Researcher: The site puts greasy side chains on its helices, methionine, isoleucine, valine and leucine, right beside charged and polar ones. A binder has to cover the first kind without burying the second unpartnered. Our target is a CARD domain-containing protein from Schistosoma, and the binder is a 70-residue minibinder.

Target sequence: MTASLPKIEVMRFDGSPLKFWTFIKGFKANIADRVEDDTQKLMYLIHYCEGAAKDAIEHCVLLPEREGYTKAISILHEQFGKPHDIVEAFLT

Starting design: HHEHEEEEEEERREEIRRLERSMRFFERLIERLERLKERSSDPRLARRLERIIRGLRKFVKMLEEEVEDN

Predicted starting complex, target first:
Amino acid sequence: MTASLPKIEVMRFDGSPLKFWTFIKGFKANIADRVEDDTQKLMYLIHYCEGAAKDAIEHCVLLPEREGYTKAISILHEQFGKPHDIVEAFLT
Amino acid sequence: HHEHEEEEEEERREEIRRLERSMRFFERLIERLERLKERSSDPRLARRLERIIRGLRKFVKMLEEEVEDN
Repeated sequence: MTASLPKIEVMRFDGSPLKFWTFIKGFKANIADRVEDDTQKLMYLIHYCEGAAKDAIEHCVLLPEREGYTKAISILHEQFGKPHDIVEAFLT
Repeated sequence: HHEHEEEEEEERREEIRRLERSMRFFERLIERLERLKERSSDPRLARRLERIIRGLRKFVKMLEEEVEDN
């Protein structure tokens, strides 16, 4: 069991819609695709989120083990990554 | 020469601060779940909370080891 975090950090996500897809792709490629356990995926996801993003998904630890990570991704997408949120962030 | 060393040291300190913030976040979450477990009258919920808490403690220990390795 190797518990070390990457030396070069996965991008952290604070809820900025402009960075949502970059974060998700990087997190999946560098962490989620290499971790077997969905509970561990969720804990890493929470760890790399900050601020409002972290607060929005912390409760997912209470969900069934196979559902928590998937729900957390859905919450981040719904709250921070909808097309209109991205367009409005770009325009401001 | 000093500029590079100072930048690397500041990056290391910042990473340690991020790890410590994350540890405090998970420790507070564990405390909330322990209180929920103590108030629970449902044995199935209590056992599930215990599993979740164990996983969170293991993750906190991993973060502690990262701090010590810096």

How do they meet?

Modeller: All the structures and outcomes here come from computation, and no experiment confirms them. On the binder's first helix, F25, F26 and L29 lie against the target's I46, H47, K54, E58 and V61, while E15 forms a salt bridge with the target's R12. On the second, L56 and F59 cover the target's M43, and M62 and E66 reach its N-terminal stretch.

Researcher: Mutations are always in the binder. What does E15N/F25L do to the starting design?

Modeller: It is predicted to weaken binding greatly, and the starting design remains the current lead. E15 paired with the target's R12, and F25 rested on its I46, K54 and E58. The variant has no reliable placement, so its contacts are unknown. Losing either the charge or the ring could be responsible.

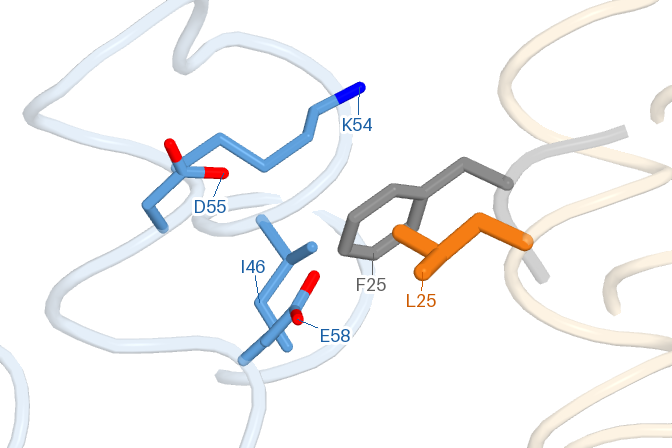
F25L beside the target's I46, K54 and E58, with the old side chain gray, the new one orange and target residues blue. Dashes in these pictures mark polar contacts in a single prediction; the text goes by what most predictions agree on, which may be fewer bonds.

Researcher: What about R48Y, on the second helix?

Modeller: That is expected to hurt, so it is dropped. R48 hydrogen-bonds to the backbone of the target's L63. Tyrosine keeps that bond, adds one to the backbone of the target's L62 and leans on that leucine. These extra contacts don't explain the outcome.

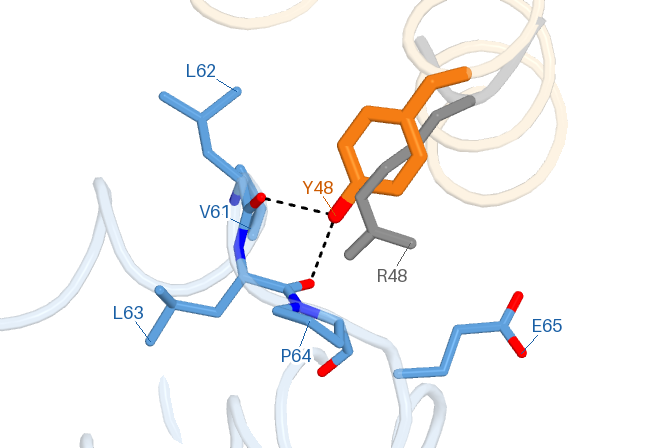
R48Y near the target's L62, L63 and P64.

Researcher: And L56T/M62I, on the same helix?

Modeller: This variant is more likely to bind, by the model, and becomes the current lead. L56 sat against the target's M43, which threonine only brushes. M62 lay on the target's A3, L5 and Y44, whereas isoleucine just grazes A3, Q40 and Y44. Meanwhile the binder's F26 gains the target's M43, its G55 backbone hydrogen-bonds to the target's Q40, and its R32 loses a salt bridge to the target's E58. Shorter side chains may let the helices settle differently, though neither mutation can be credited alone.

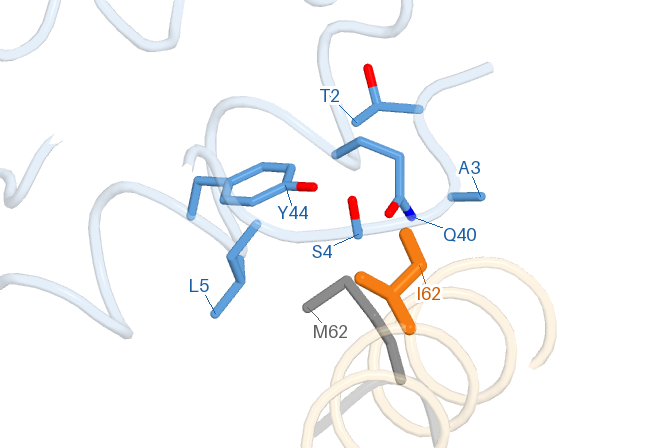
M62I with the target's A3, L5, Q40 and Y44.

Researcher: How does F26M/K58T compare with that?

Modeller: It is expected to hurt badly, and is discarded. F26 covered the target's M43 and I46, and K58 lay along its Q40. With a flexible chain replacing the ring and the lysine shortened, no dependable complex emerges. This trial can't separate the two effects.

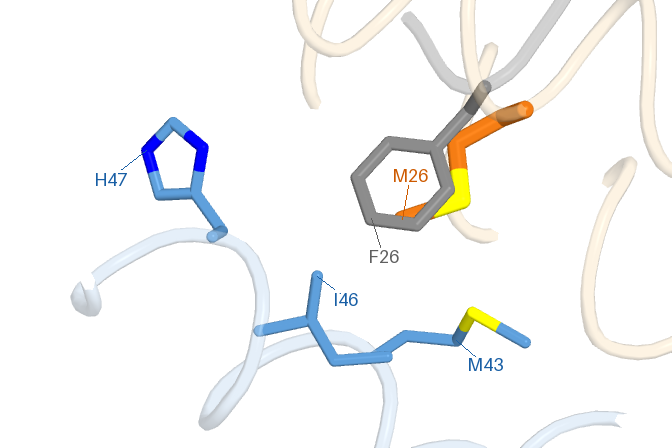
F26M facing the target's M43, I46 and H47.

Researcher: What happens with F26I alone?

Modeller: Predicted binding weakens sharply, and the current lead stands. The binder again has no convincing position, this time through a single mutation. Isoleucine is hydrophobic too, so I infer that the target's M43 and I46 need phenylalanine's flat shape and reach as well as its greasiness.

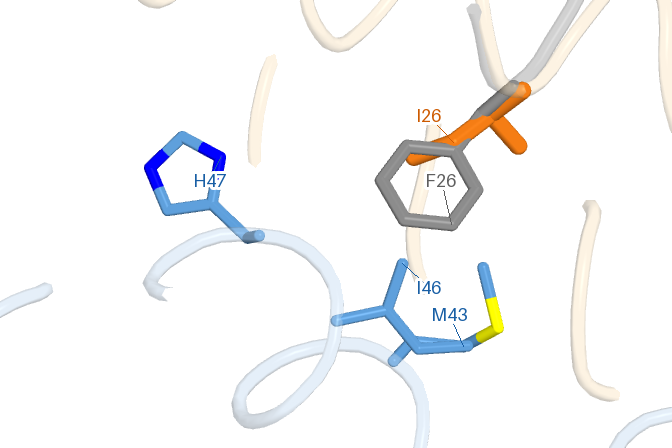
F26I next to the target's M43, I46 and H47.

Researcher: And F26M/L63R?

Modeller: By the model it is much less likely to bind, and it isn't kept. The binder's L63 only skimmed the target's H47, and arginine brings a charge to that spot. No trustworthy pose results. Both methionine variants give up F26's ring over the target's M43 and I46, a plausible common cause, although each carries another mutation.

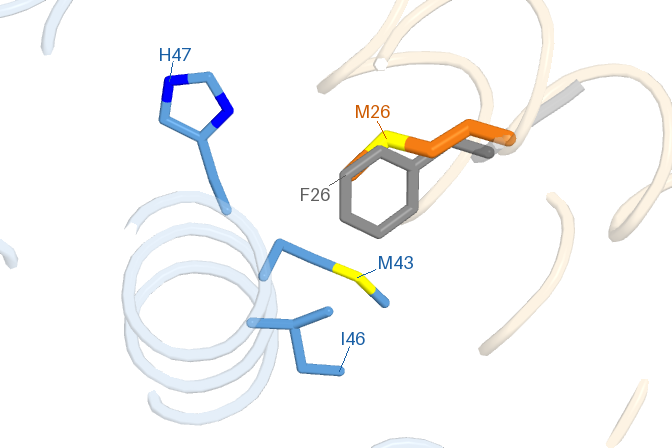
F26M, with the variant overlaid on the earlier design's pose, by the target's M43, I46 and H47.

Researcher: What does F25W do next door?

Modeller: It is predicted to strengthen binding, and joins the current lead. Tryptophan meets the same target residues as phenylalanine: I46, K54 and E58. Lysine and glutamate have hydrocarbon stems beneath their charges, and the broader ring probably covers those stems and the isoleucine more fully.

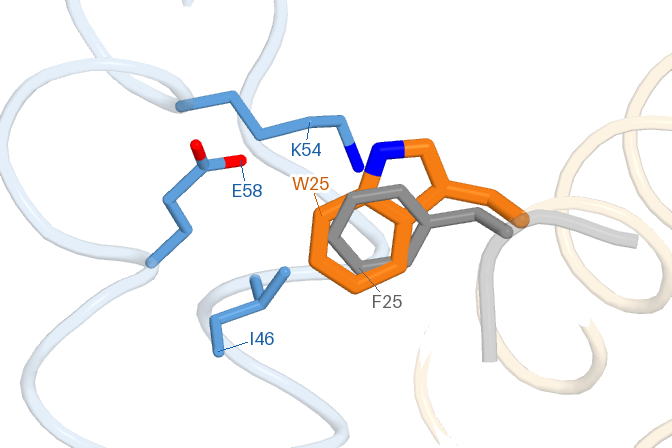
F25W against the target's I46, K54 and E58.

Researcher: How about L29I/I62Y, one on each helix?

Modeller: The pair is expected to hurt considerably, so it is set aside. L29 rested on the target's V61, which isoleucine hardly reaches. Position 62 goes from grazing the target's Q40 and Y44 to pressing on Y44, and W25 gains a hydrogen bond to the target's E58. However, F26 leaves the target's H47, and R48 loses its bond to the backbone of the target's L62. The ring may gain its contact at the expense of the wider fit.

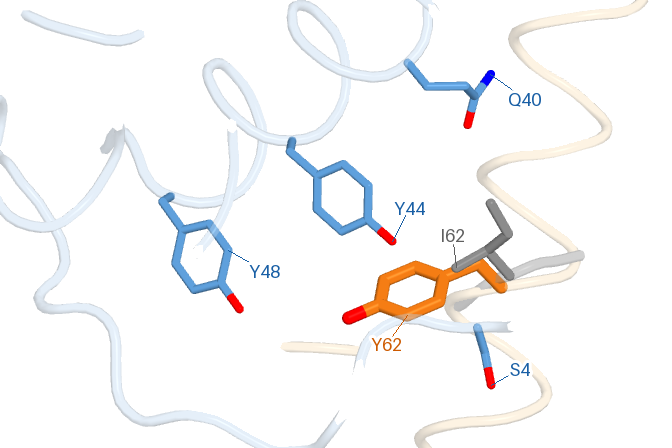
I62Y among the target's Q40, Y44 and Y48.

Researcher: What comes of S22T/I52V?

Modeller: This design is far less likely to bind, by the model, and is not taken up. S22 hydrogen-bonded to the target's H47, and I52 lightly touched its V61 and L62. The variant's placement is too uncertain to read. Threonine keeps the hydroxyl but its methyl might crowd the histidine, or valine might be too short.

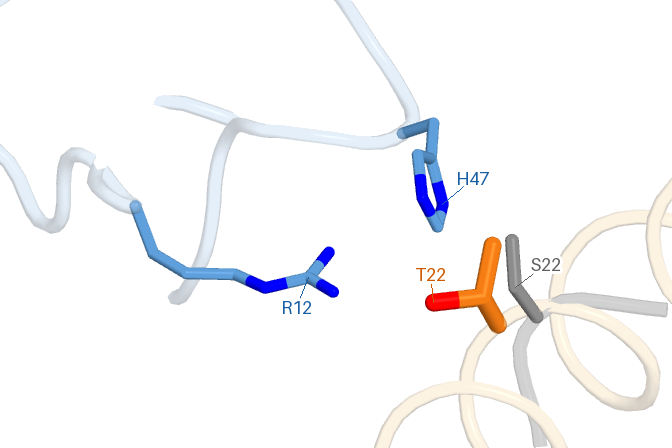
S22T near the target's R12 and H47.

Researcher: And I62F by itself?

Modeller: It is predicted to weaken binding, so isoleucine stays. Phenylalanine trades light contact with the target's Q40 and Y44 for firm contact with Y44, as tyrosine did. Taken together, the two trials suggest that a bulky ring suits this edge poorly even when it finds a partner.

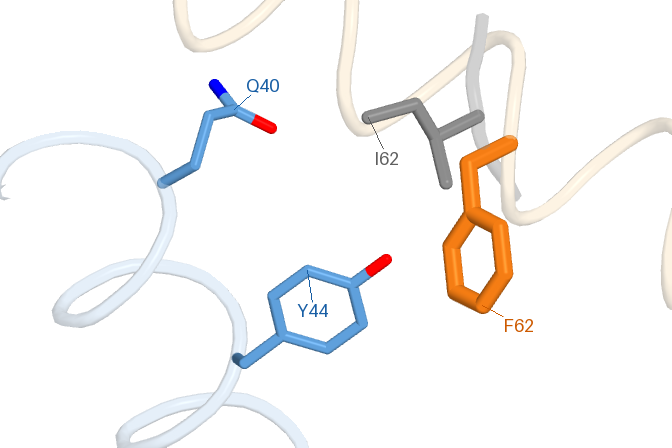
I62F beside the target's Q40 and Y44.

Researcher: What about L19V/L33K, both on the first helix?

Modeller: A large loss of binding is predicted, and the current lead is unchanged. The leucines only brushed the target, L19 at H47 and L33 at L62. Both replacements make fuller contact there, but the binder's K58 comes off the target's Q40. Valine favors helices less than leucine does, and lysine puts a charge by a greasy residue, so either could contribute.

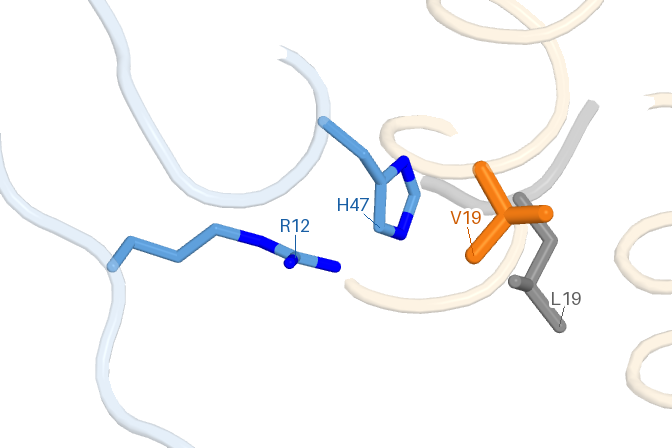
L19V with the target's R12 and H47.

Researcher: How does I52L/E66Q fare?

Modeller: It is expected to help, and both mutations enter the current lead. I52 skimmed the target's V61 and L62, while leucine lightly touches its T39, M43 and V61. By this stage E66 has no consistent partner, and neither has glutamine. The binder's R51 now lies against the target's E65, though F26 loses the target's H47. Leucine may fit this hollow better, or removing a negative charge may matter; the contacts don't settle it.

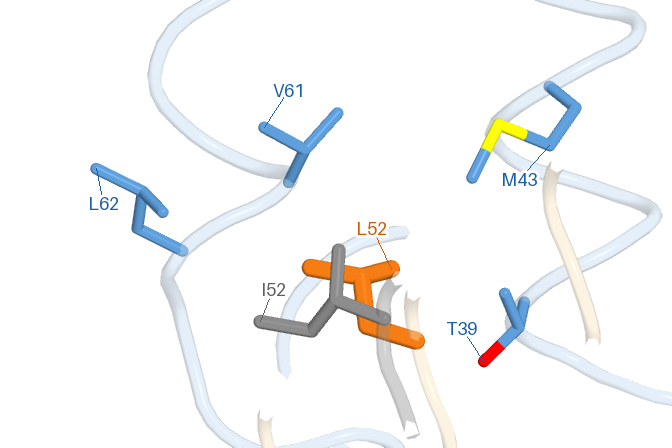
I52L among the target's T39, M43, V61 and L62.

Researcher: What does F26W/L63A do?

Modeller: The model makes it much less likely to bind, and it is dropped. F26 sat on the target's M43 and I46, and the binder's L63 now rests on the target's H47. The variant finds no credible arrangement. Tryptophan may be too large here, but alanine also removes cover from the histidine.

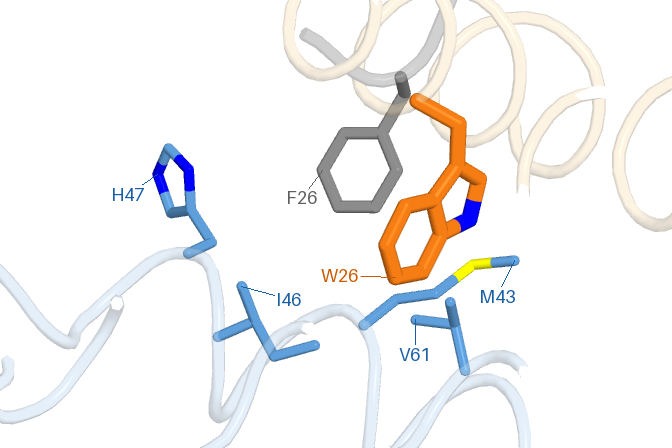
F26W facing the target's M43, I46, H47 and V61.

Researcher: And the conservative pair R51K/L63M?

Modeller: It is expected to hurt a great deal, and the current lead holds. Like arginine, lysine lies against the target's E65 and forms a salt bridge with it. Methionine only grazes the target's H47, where leucine sat firmly. That loosening is the visible difference, but it hardly explains so large an effect.

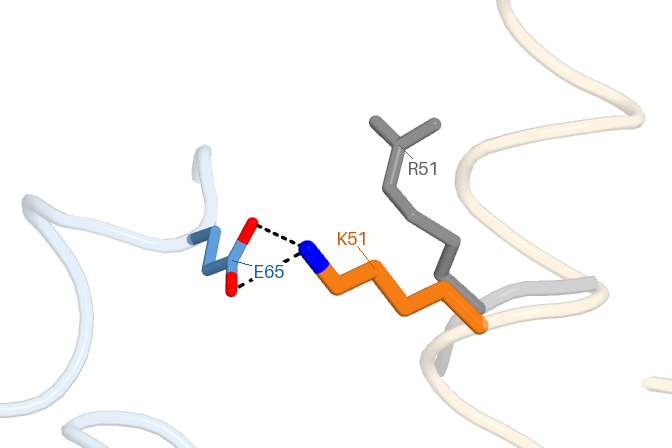
R51K beside the target's E65.

Researcher: What happens with E15D/T56N?

Modeller: Binding is predicted to weaken markedly, so neither is kept. Aspartate has glutamate's charge but is one carbon shorter, and it loses the salt bridge to the target's R12, merely brushing its K7. Asparagine presses on the target's M43, which threonine only skimmed, and the binder's G55 loses its backbone bond to the target's Q40. Both reach at 15 and room at 56 may matter.

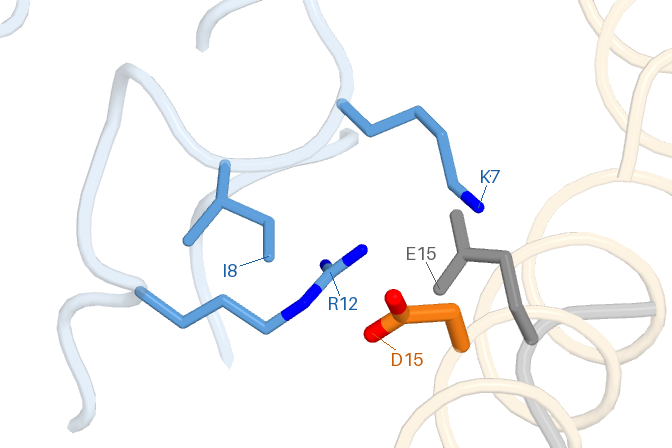
E15D near the target's K7, I8 and R12.

Researcher: How about F26H/L63A?

Modeller: That is far less likely to bind, by the model, and is discarded. Histidine offers the target's M43 and I46 a smaller, polar ring, while alanine removes the leucine that covered its H47. No reliable pose appears. The outcome fits a need for phenylalanine at 26, though L63A could share the blame.

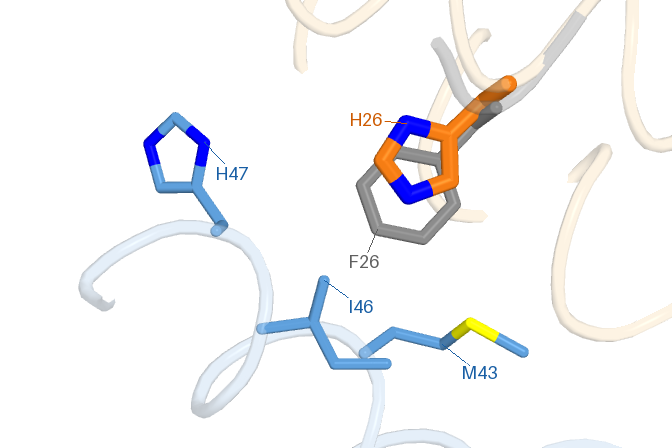
F26H, with the variant overlaid on the earlier design's pose, by the target's M43, I46 and H47.

Researcher: And R48F/F59K?

Modeller: They are expected to hurt severely, leaving the current lead in place. R48 hydrogen-bonded to the backbone of the target's L62, which phenylalanine's side chain cannot do. F59 spanned the target's M43, Y44 and H47, where lysine would probably bury a charge. The variant can't be placed with confidence, so both explanations remain inferences.

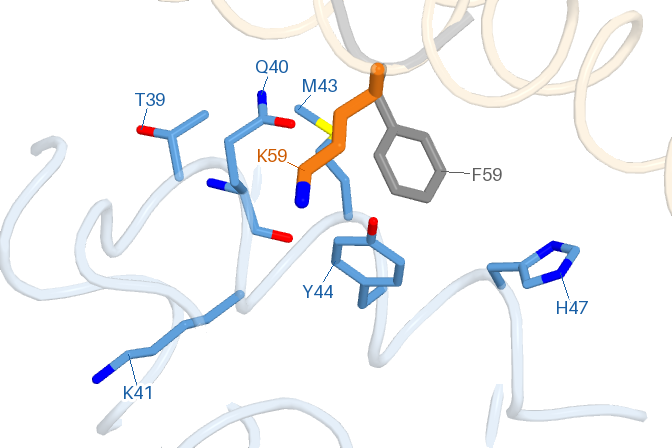
F59K, with the variant overlaid on the earlier design's pose, by the target's M43, Y44 and H47.

Researcher: What does R51E/G55P do on the second helix?

Modeller: It is predicted to weaken binding greatly, and isn't carried forward. Reversing the charge at 51 ends the salt bridge with the target's E65 and leaves no lasting contact. Proline meets the target's T39 in place of glycine's backbone bond to its Q40, and may also distort the helix. T56 presses on the target's M43, and R48 loses its bond to the backbone of the target's L62.

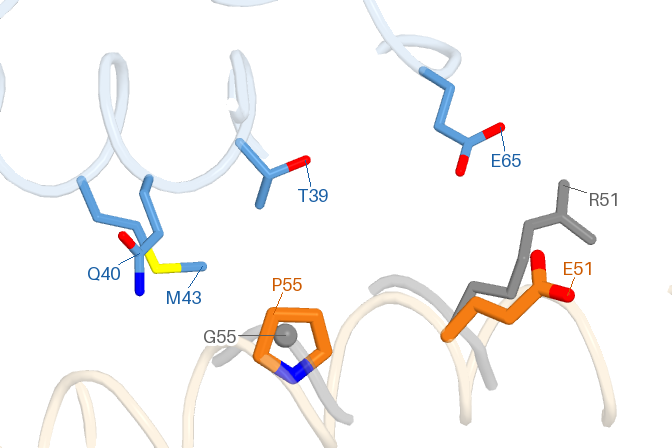
G55P and R51E with the target's T39, Q40, M43 and E65.

Researcher: What about L19Y/L29F?

Modeller: By the model, this variant is much less likely to bind, and it is set aside. Tyrosine sits on the target's H47, which L19 only brushed. Phenylalanine keeps L29's contact with the target's V61 and adds its L62, while T56 presses on its M43. The added contacts don't account for the loss, though the rings might shift the helices.

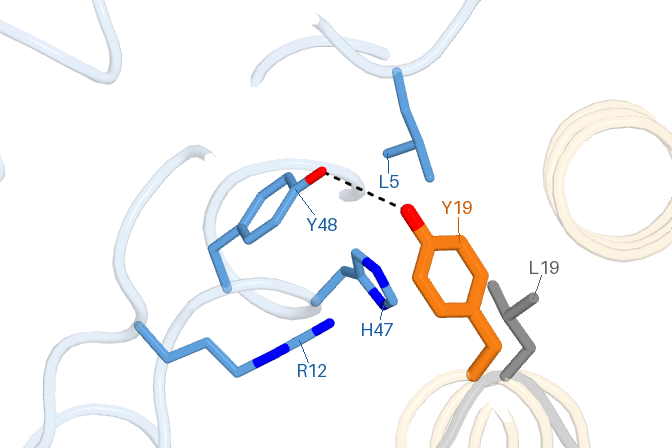
L19Y near the target's R12, H47 and Y48.

Researcher: Which design comes out best overall?

Modeller: The one carrying F25W/I52L/L56T/M62I/E66Q. It is far more likely to bind than the starting design, by the model, and its interface is predicted with confidence.

Final design: HHEHEEEEEEERREEIRRLERSMRWFERLIERLERLKERSSDPRLARRLERLIRGTRKFVKILEEQVEDN

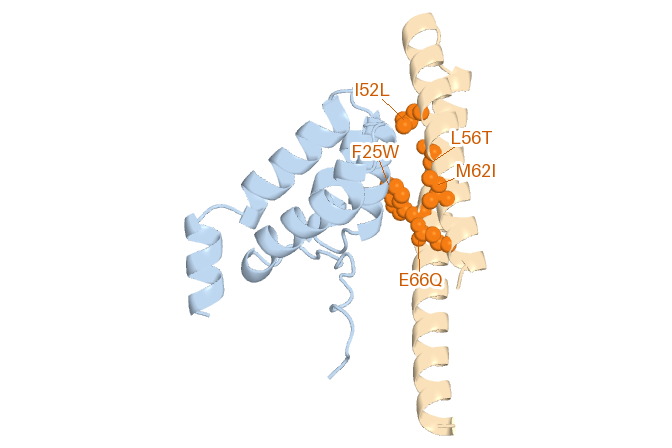
The whole final complex, with the target pale blue, the binder pale orange and side chains that differ from the start as orange spheres.

Researcher: So what does this target want from a binder?

Modeller: The predictions favor an aromatic center: phenylalanine at binder position 26 over the target's M43 and I46, tryptophan at 25 across its I46, K54 and E58, and phenylalanine at 59 on its M43, Y44 and H47. Leucines at 29 and 63 cover the target's V61 and H47, and leucine at 52, threonine at 56 and isoleucine at 62 touch only lightly.

Around that center, they favor matched polar partners: glutamate at 15 for the target's R12, serine at 22 for its H47, arginine at 48 for its L62 backbone, arginine at 51 for its E65, and glycine at 55 for a backbone bond to its Q40. The evidence is most direct at 25, 26, 48 and 62, where single mutations were tried; the rest comes from pairs and modelled contacts.

They argue against replacing F26, putting rings at 48 or 62, and probably against a charge at 59 or proline at 55. They also argue against adding contacts for their own sake, since several variants touch the target more closely at the mutated position and are still predicted to bind less well.